The target was a universal stress protein from Halobacteria.

Target sequence: MYDSVLVATDGSSGTTETLAHATSIARDNDATLHGLYVVDRRLYVAADKANQDEVRQSLEEEGDVALDDIVVGGEEAGVEVVTTMAEGIPHKTITDYAEEEDIDVIVMGTHGRTGRDRVANLGSVTERVVQSAPVPVLVVHIE

Starting minibinder sequence: SNYRVSVAIELRTEDGRTLIYIYGYTLKGEKVNGPFIEVKNDREFQEAMRKLKAFFEDFKRRYQ

Here is the predicted structure of the unmutated complex.
Amino acid sequence: MYDSVLVATDGSSGTTETLAHATSIARDNDATLHGLYVVDRRLYVAADKANQDEVRQSLEEEGDVALDDIVVGGEEAGVEVVTTMAEGIPHKTITDYAEEEDIDVIVMGTHGRTGRDRVANLGSVTERVVQSAPVPVLVVHIE
Amino acid sequence: SNYRVSVAIELRTEDGRTLIYIYGYTLKGEKVNGPFIEVKNDREFQEAMRKLKAFFEDFKRRYQ
Repeated sequence: MYDSVLVATDGSSGTTETLAHATSIARDNDATLHGLYVVDRRLYVAADKANQDEVRQSLEEEGDVALDDIVVGGEEAGVEVVTTMAEGIPHKTITDYAEEEDIDVIVMGTHGRTGRDRVANLGSVTERVVQSAPVPVLVVHIE
Repeated sequence: SNYRVSVAIELRTEDGRTLIYIYGYTLKGEKVNGPFIEVKNDREFQEAMRKLKAFFEDFKRRYQ
């Protein structure tokens, strides 16, 4: 049914609930679980030049933690895991990855890193992915 | 804008119930609502994921 499952995270969307659903799909189908963290260039290029490298490194460190959580969760469930850290525009990077890696389903949360889009709406990255993805997107609402 | 034919499902908890809402987007960016499904356990969730795949294939056929 599904051979490859992508959980796309910006650190916050790597919540336990989102990962649990992605892992459950992968386990039930003997699929490979892909974890993708996108370093959003817009977050650090907007920073003051003196701080850009520090912000970038902070984002990369958060990505390392988020991807490690995916590895641990998948290993505990007996699921094969592949992780990737990329840099770019999140929604485009996610949809490009899904095409390039032959992903069968994308799993994402409803909220971005700051939670500012929590008012009954999808996060802007999630909404753009939903509108343009080449495969089905499972959106997990985070309370 | 350059939409693709796409399908999404939303998993929500309402009043302690887990609900799955299936919907799609057309090449014109129009949202088309599909079914919603209550799931009570992991077995029903996996069955819903199988129905999602069928819905996706049918939706692409109708709107490509």

All structures and effects on binding described here were computational predictions, and none was measured.

The first mutant combined E to H at position 10, L to R at position 11 and F to V at position 36, and was predicted to improve affinity. In the binder's first strand, H10 took over L11's backbone hydrogen bonds to target V139 and H141, suggesting that the strand had slipped by one residue. R11 lay against target H141, while position 36 stayed off the interface. The individual effects were not separated, and all three mutations entered the working design.

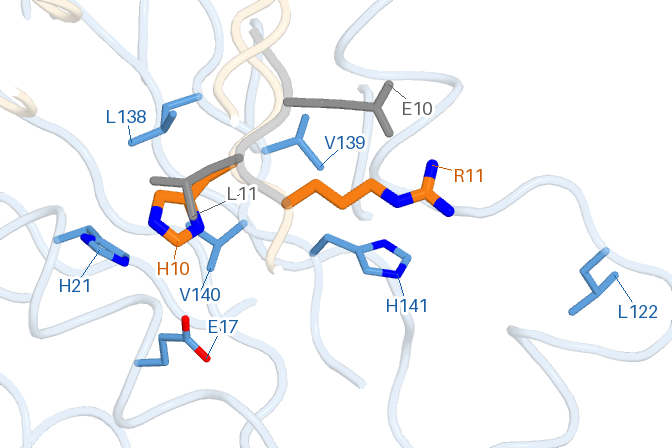
L11R and E10H near target H21, V139 and H141, with old side chains gray, new ones orange and target residues blue. Each close-up shows one of several predicted models, with close polar atoms joined by dashes; the description keeps to bonds found in a majority of the models.

Predicted binding after R to E at position 11 and M to F at position 49 deteriorated. E11 still touched target H141, but in the binder's helix F49 lacked methionine's backbone hydrogen bond to target Y2 and its contact with L138. The rigid ring may have fitted this hydrophobic patch poorly, although the charge reversal could also have contributed.

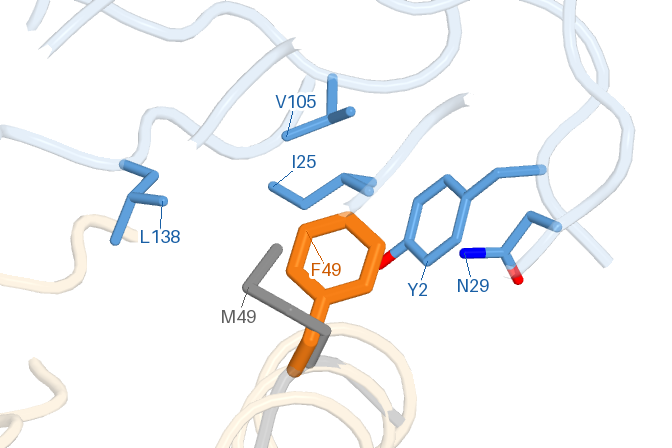
M49F among target Y2, I25, V105 and L138.

The next mutant carried I to L at position 9 and R to K at position 50, and its computed binding was on par with that of the working design. L9 bonded to the backbone of target V139, where isoleucine had packed, and K50 lost only a marginal contact with target D28. Neither conservative mutation was kept.

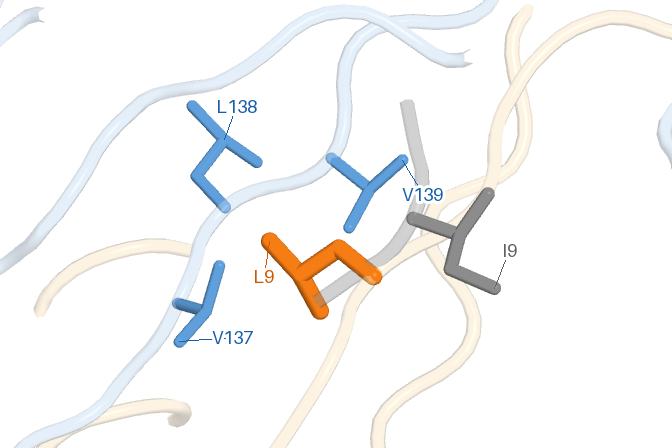
I9L beside target V137, L138 and V139.

Mutating A to L at position 8, I to L at position 9 and R to E at position 50 weakened predicted affinity. Both strand residues kept their contacts, but the helix lost the bond from Q46 to the backbone of target S24 and the packing of M49 against target L138. A new negative charge near target D28 may have disturbed the helix.

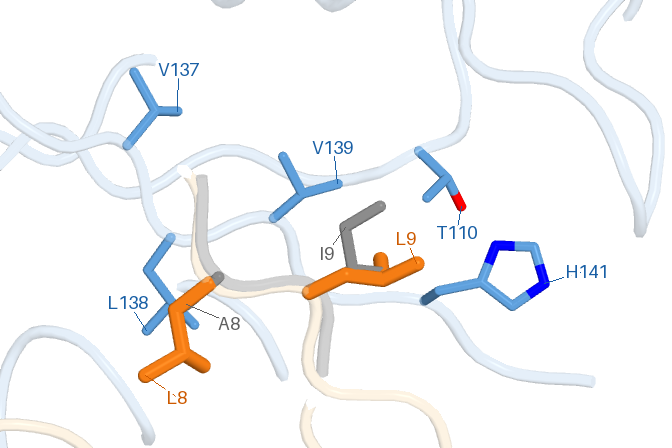
A8L and I9L along target V137, L138 and V139.

Modelled binding after R to H at position 4, H to E at position 10, K to P at position 53 and F to W at position 56 declined. The binder shifted, E10 lacked histidine's backbone pairing with target V139 and H141, and P53 lost the hydrogen bond to target M1. Proline tends to distort helices, which might explain why contacts with target S24 and I25 also disappeared.

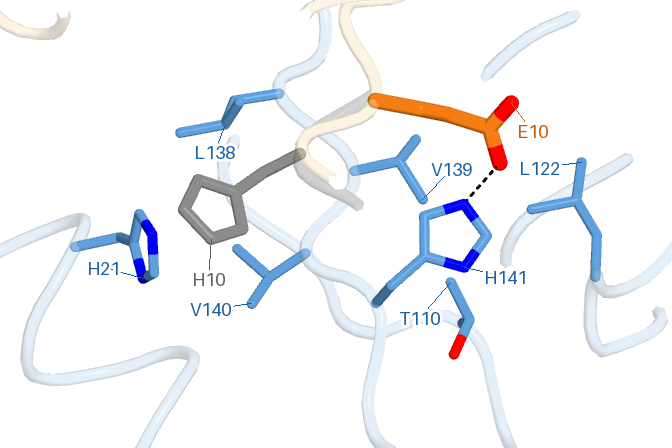
H10E near target H21, V139 and H141.

With M to A at position 49 and F to I at position 56, predicted binding was far weaker than that of the working design. The binder could no longer be placed reliably. M49 had covered target Y2, I25 and L138, and F56 had covered target V135 and P136, so the smaller side chains probably removed much of the helix's hydrophobic anchoring.

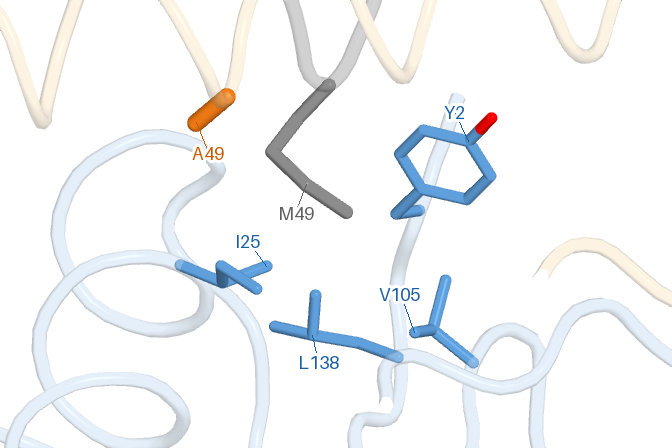
M49A with target Y2, I25, V105 and L138.

Together, V to E at position 5, S to M at position 6 and V to W at position 7 lowered computed affinity. Position 5 no longer packed against target V130 and P136, and position 6 lost its backbone pairing with target V137. M6 and W7 reached target Q131 and V135, respectively, which apparently did not compensate.

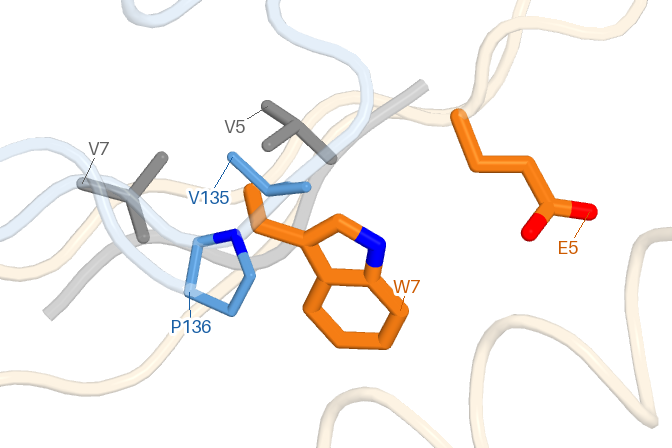
V7W and V5E near target V135 and P136, with the old binder superposed on the new pose.

Expected binding after S to A at position 6, H to F at position 10 and K to I at position 53 worsened. A6 and F10 only grazed the target strand, losing the backbone bonds to its V137, V139 and H141, and phenylalanine could not replace histidine's hydrogen bond to target H21. I53 still packed against target M1 and Y2 but no longer bonded to M1. Weaker strand pairing was a likely cause.

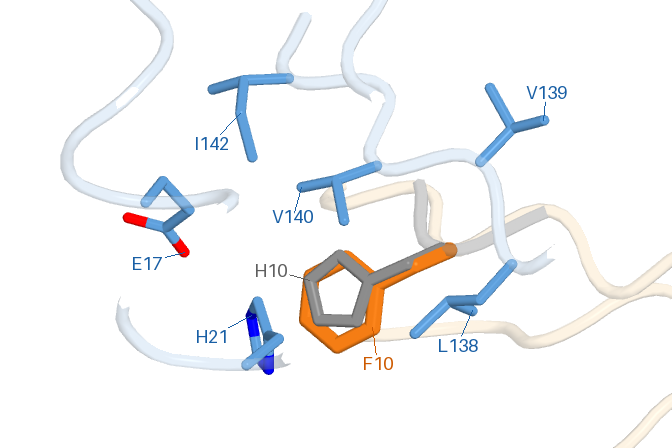
H10F near target E17, H21 and V139.

Another mutant carried V to L at position 5, H to V at position 10, K to V at position 53 and F to G at position 56, and its modelled binding was weaker than that of the working design. V10 preserved the backbone pairing, but L5 lost target P136, V53 lost the bond to target M1, and G56 made no lasting contact. Glycine probably cost both packing on target V135 and P136 and helix stability.

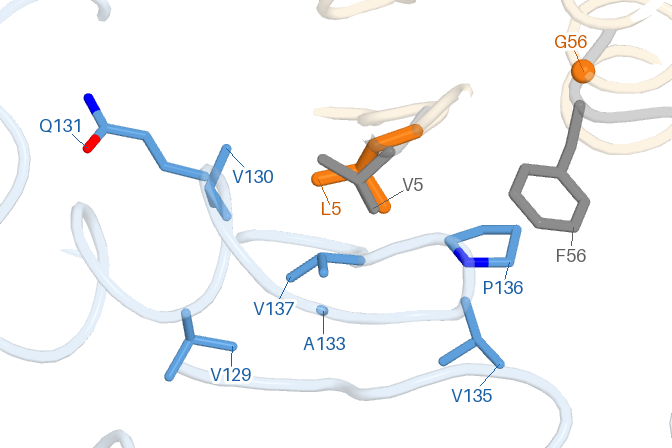
V5L and F56G around target V130, V135 and P136.

The combination of R to H at position 4, I to Y at position 20, K to L at position 53 and D to E at position 58 greatly improved predicted affinity. H4 bonded to the backbone of target S132 and packed against A133 and P134, in a region arginine had only brushed. Y20 brought the second strand onto target L138, L53 retained packing on target M1 and Y2, and E58 stayed outside the interface. The binder also shifted, letting S6 bond to the backbone of target V130 and Q131. The added packing and new pose plausibly both helped, and this mutant became the working design.

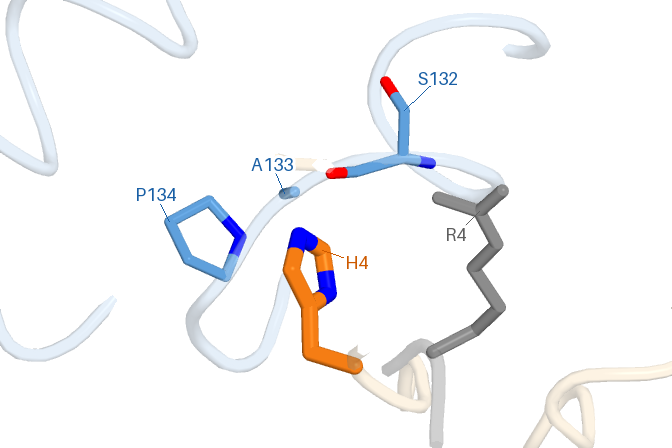
R4H beside target S132, A133 and P134, with the old binder superposed on the new pose.

Computed binding after V to A at position 5 and H to E at position 10 improved, and both mutations were kept. E10 reproduced histidine's contacts with target V139 and H141, while A5 made no stable contact. Binder Y25 regained target V130, and H4 lost its bond to target S132. These changes did not clearly explain the gain. Unlike in the earlier E10 mutant, however, position 10 had no backbone pairing to lose.

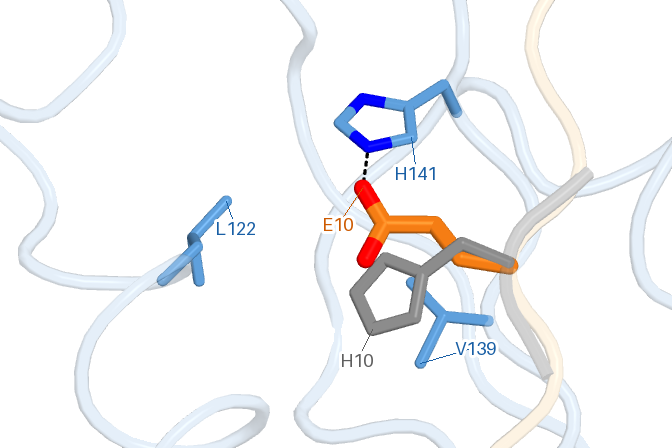
H10E with target L122, V139 and H141.

For the mutant with I to V at position 9 and E to A at position 10, predicted binding was much weaker than that of the working design. V9 kept isoleucine's contacts, whereas A10 lost target H141 and scarcely reached V139. Packing of A8 on target V137 and Y23 on target V130 also vanished. Truncating E10 seemed the likelier cause, though it was not tested alone.

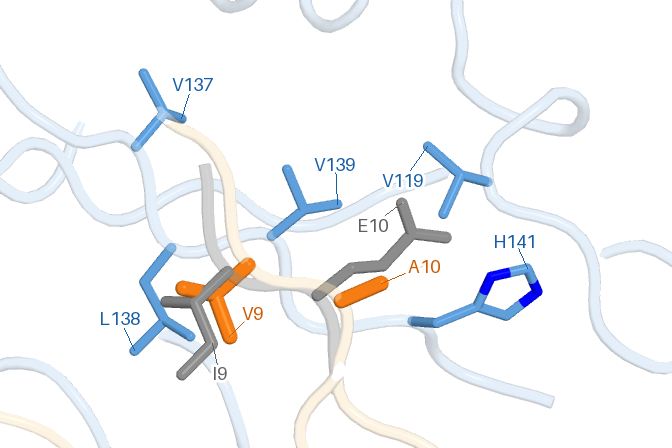
I9V and E10A along target V137, L138, V139 and H141.

Introducing A to Q at position 8, R to N at position 11, F to W at position 45 and L to V at position 52 sharply reduced expected affinity. No reliable complex emerged, so the loss could not be traced. All four original residues had made contacts: A8 with target V130 and V137, R11 with target H21 and V139 to H141, F45 with target H21, I25 and L138, and L52 with target P136.

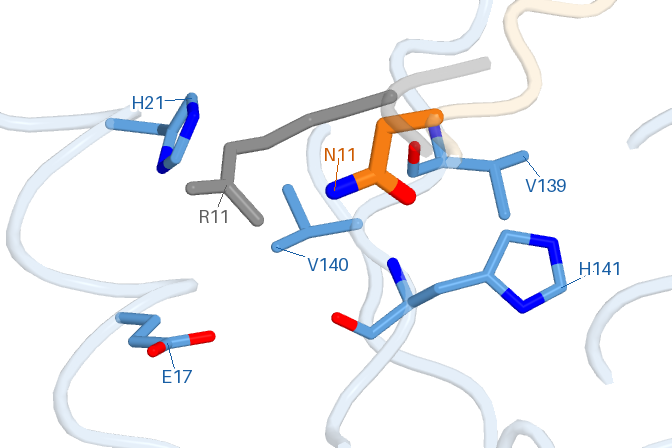
R11N near target E17, H21 and V140, with the mutant superposed on the earlier design's pose.

Predicted binding after R to K at position 17, L to P at position 27, V to I at position 32 and L to R at position 53 remained comparable. The first three positions lay off the interface. R53 traded packing on target Y2 for a hydrogen bond to the backbone of target M1, apparently an even exchange. The working design was unchanged.

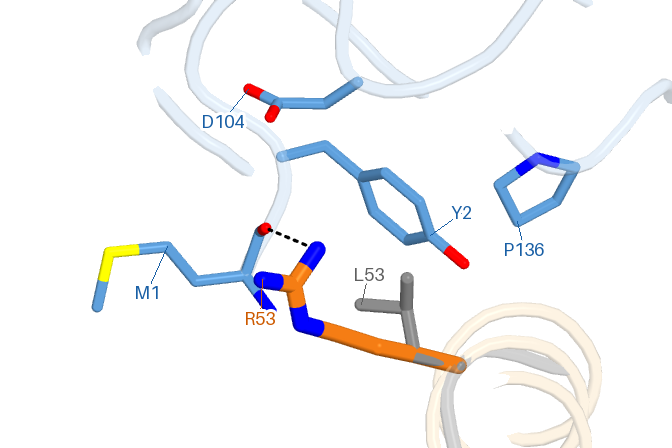
L53R beside target M1 and Y2.

When V to T at position 7 accompanied L to R at position 53, computed binding was again on par with that of the working design. T7, branched like valine and suited to a strand, maintained the backbone bond to target V137. R53 this time bonded to target Y2 and the backbone of D104, suggesting several ways to accommodate its flexible side chain. Neither mutation was adopted.

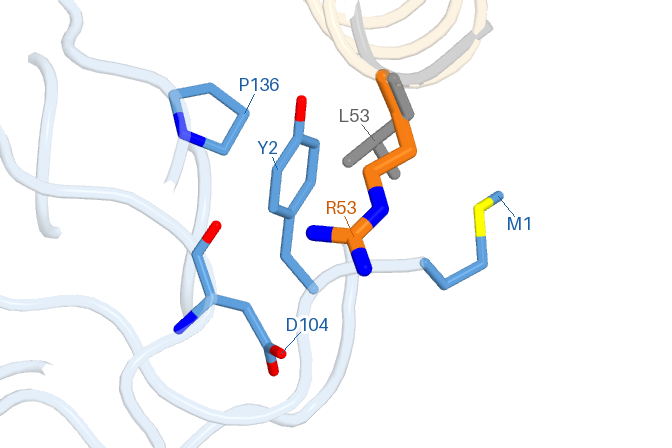
L53R with target M1, Y2 and D104.

Changing S to Y at position 6 and V to L at position 7 severely weakened modelled affinity, and the binder's placement became uncertain. S6 had bonded to the backbone of target V130 and Q131, and V7 had paired with target V137. Tyrosine was probably too large to occupy serine's place, although an effect of L7 was not excluded.

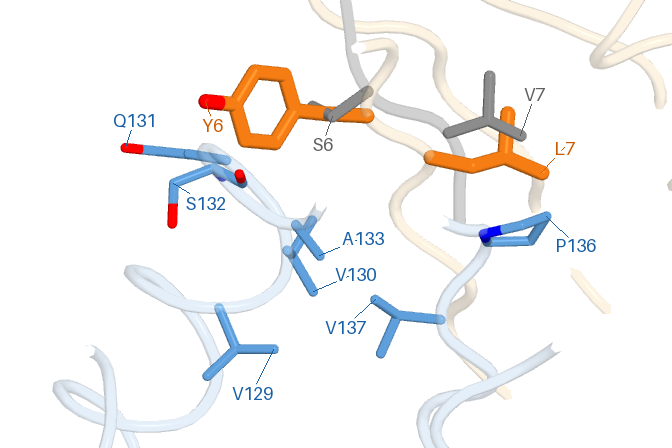
S6Y and V7L near target V130, Q131 and V137, with the mutant superposed on the earlier design's pose.

Predicted binding after N to H at position 2, Y to F at position 25 and F to Y at position 56 fell steeply. H2 lost a bond to the backbone of target Q131, while F25 retained tyrosine's packing. Y56 bonded to the backbone of target P134 but left V135, perhaps because its hydroxyl repositioned the ring. Farther away, R11 lost its backbone bond to target H141, and R12 also lost its bond to that residue.

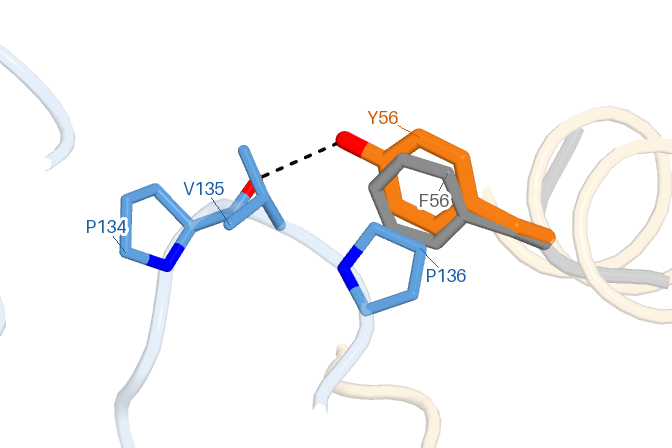
F56Y against target P134, V135 and P136.

A mutant with R to K at position 11 and L to E at position 53 had far weaker computed binding than the working design. K11 kept the backbone pairing and formed a salt bridge with target E17, but lost the hydrogen bond to target H21. E53 lost target Y2, and bonds from R12 to target H141 and from Q46 to the backbone of target S24 disappeared. Glutamate may have been unfavorable near target D104, but the two mutations were not separated.

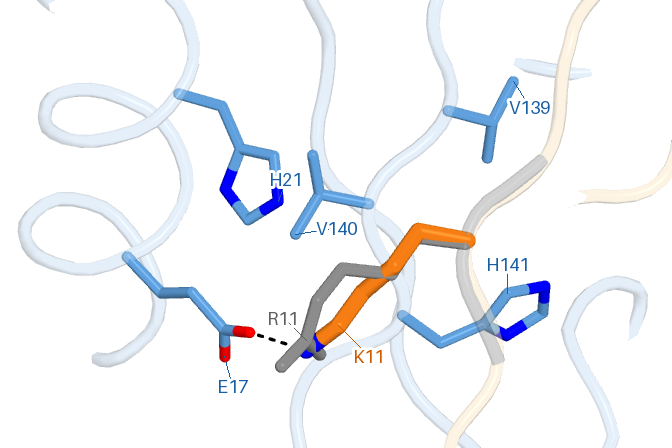
R11K near target E17, H21 and V140.

Mutating T to I at position 13 and Y to F at position 20 improved predicted affinity, and both were retained. I13 only brushed target E143. F20 gave up tyrosine's hydrogen bond to target H21 but stayed against L138, and R11 gained a bond to the backbone of target H141. The ring at position 20 therefore appeared to matter more than the hydroxyl.

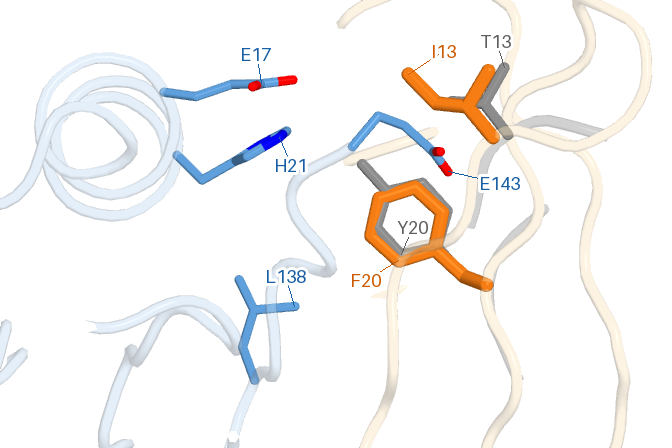
Y20F and T13I with target H21, L138 and E143.

This mutant ranked best in the series, with far better predicted binding than the start. It differed from the start by carrying H4, A5, R11, I13, F20, V36, L53 and E58.

Final sequence: SNYHASVAIERRIEDGRTLFYIYGYTLKGEKVNGPVIEVKNDREFQEAMRKLLAFFEEFKRRYQ

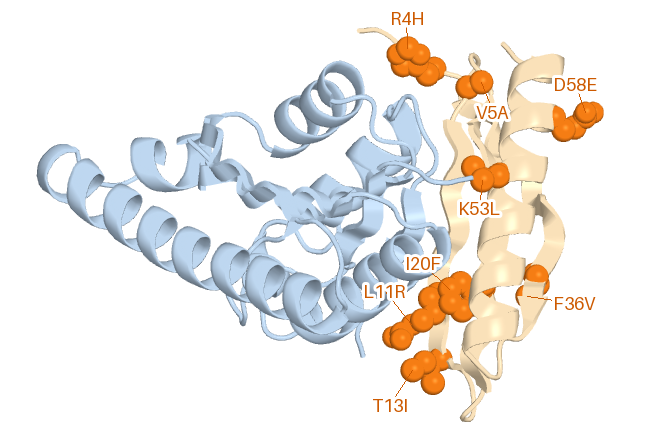
The final complex, with the target pale blue, the binder pale orange and side chains that differ from the start as orange spheres.

Overall, the predictions favored a binder strand paired with target V137 to H141 through the backbones of positions 7, 9 and 11. Along it they favored small S6 and A8 near target V130, valine or threonine at 7, an aliphatic residue at 9 against target L138, glutamate at 10 over target V139, and arginines at 11 and 12, the first reaching target E17 and H21 and the second target H141. Aromatic residues at 20, 23 and 25 covered target L138, V130 and Q131.

On the helix, the predictions favored hydrophobic F45 and M49 around target I25, polar D42 and Q46 at target S24, L52 and F56 on target P136, and leucine or arginine at 53 beside target M1 and Y2. They argued against bulky residues at 6 and 8, alanine at 10, replacing R11 or M49, proline or glutamate at 53, and smaller or more polar residues at 56. Each of these warnings was inferred from mutants that carried more than one mutation.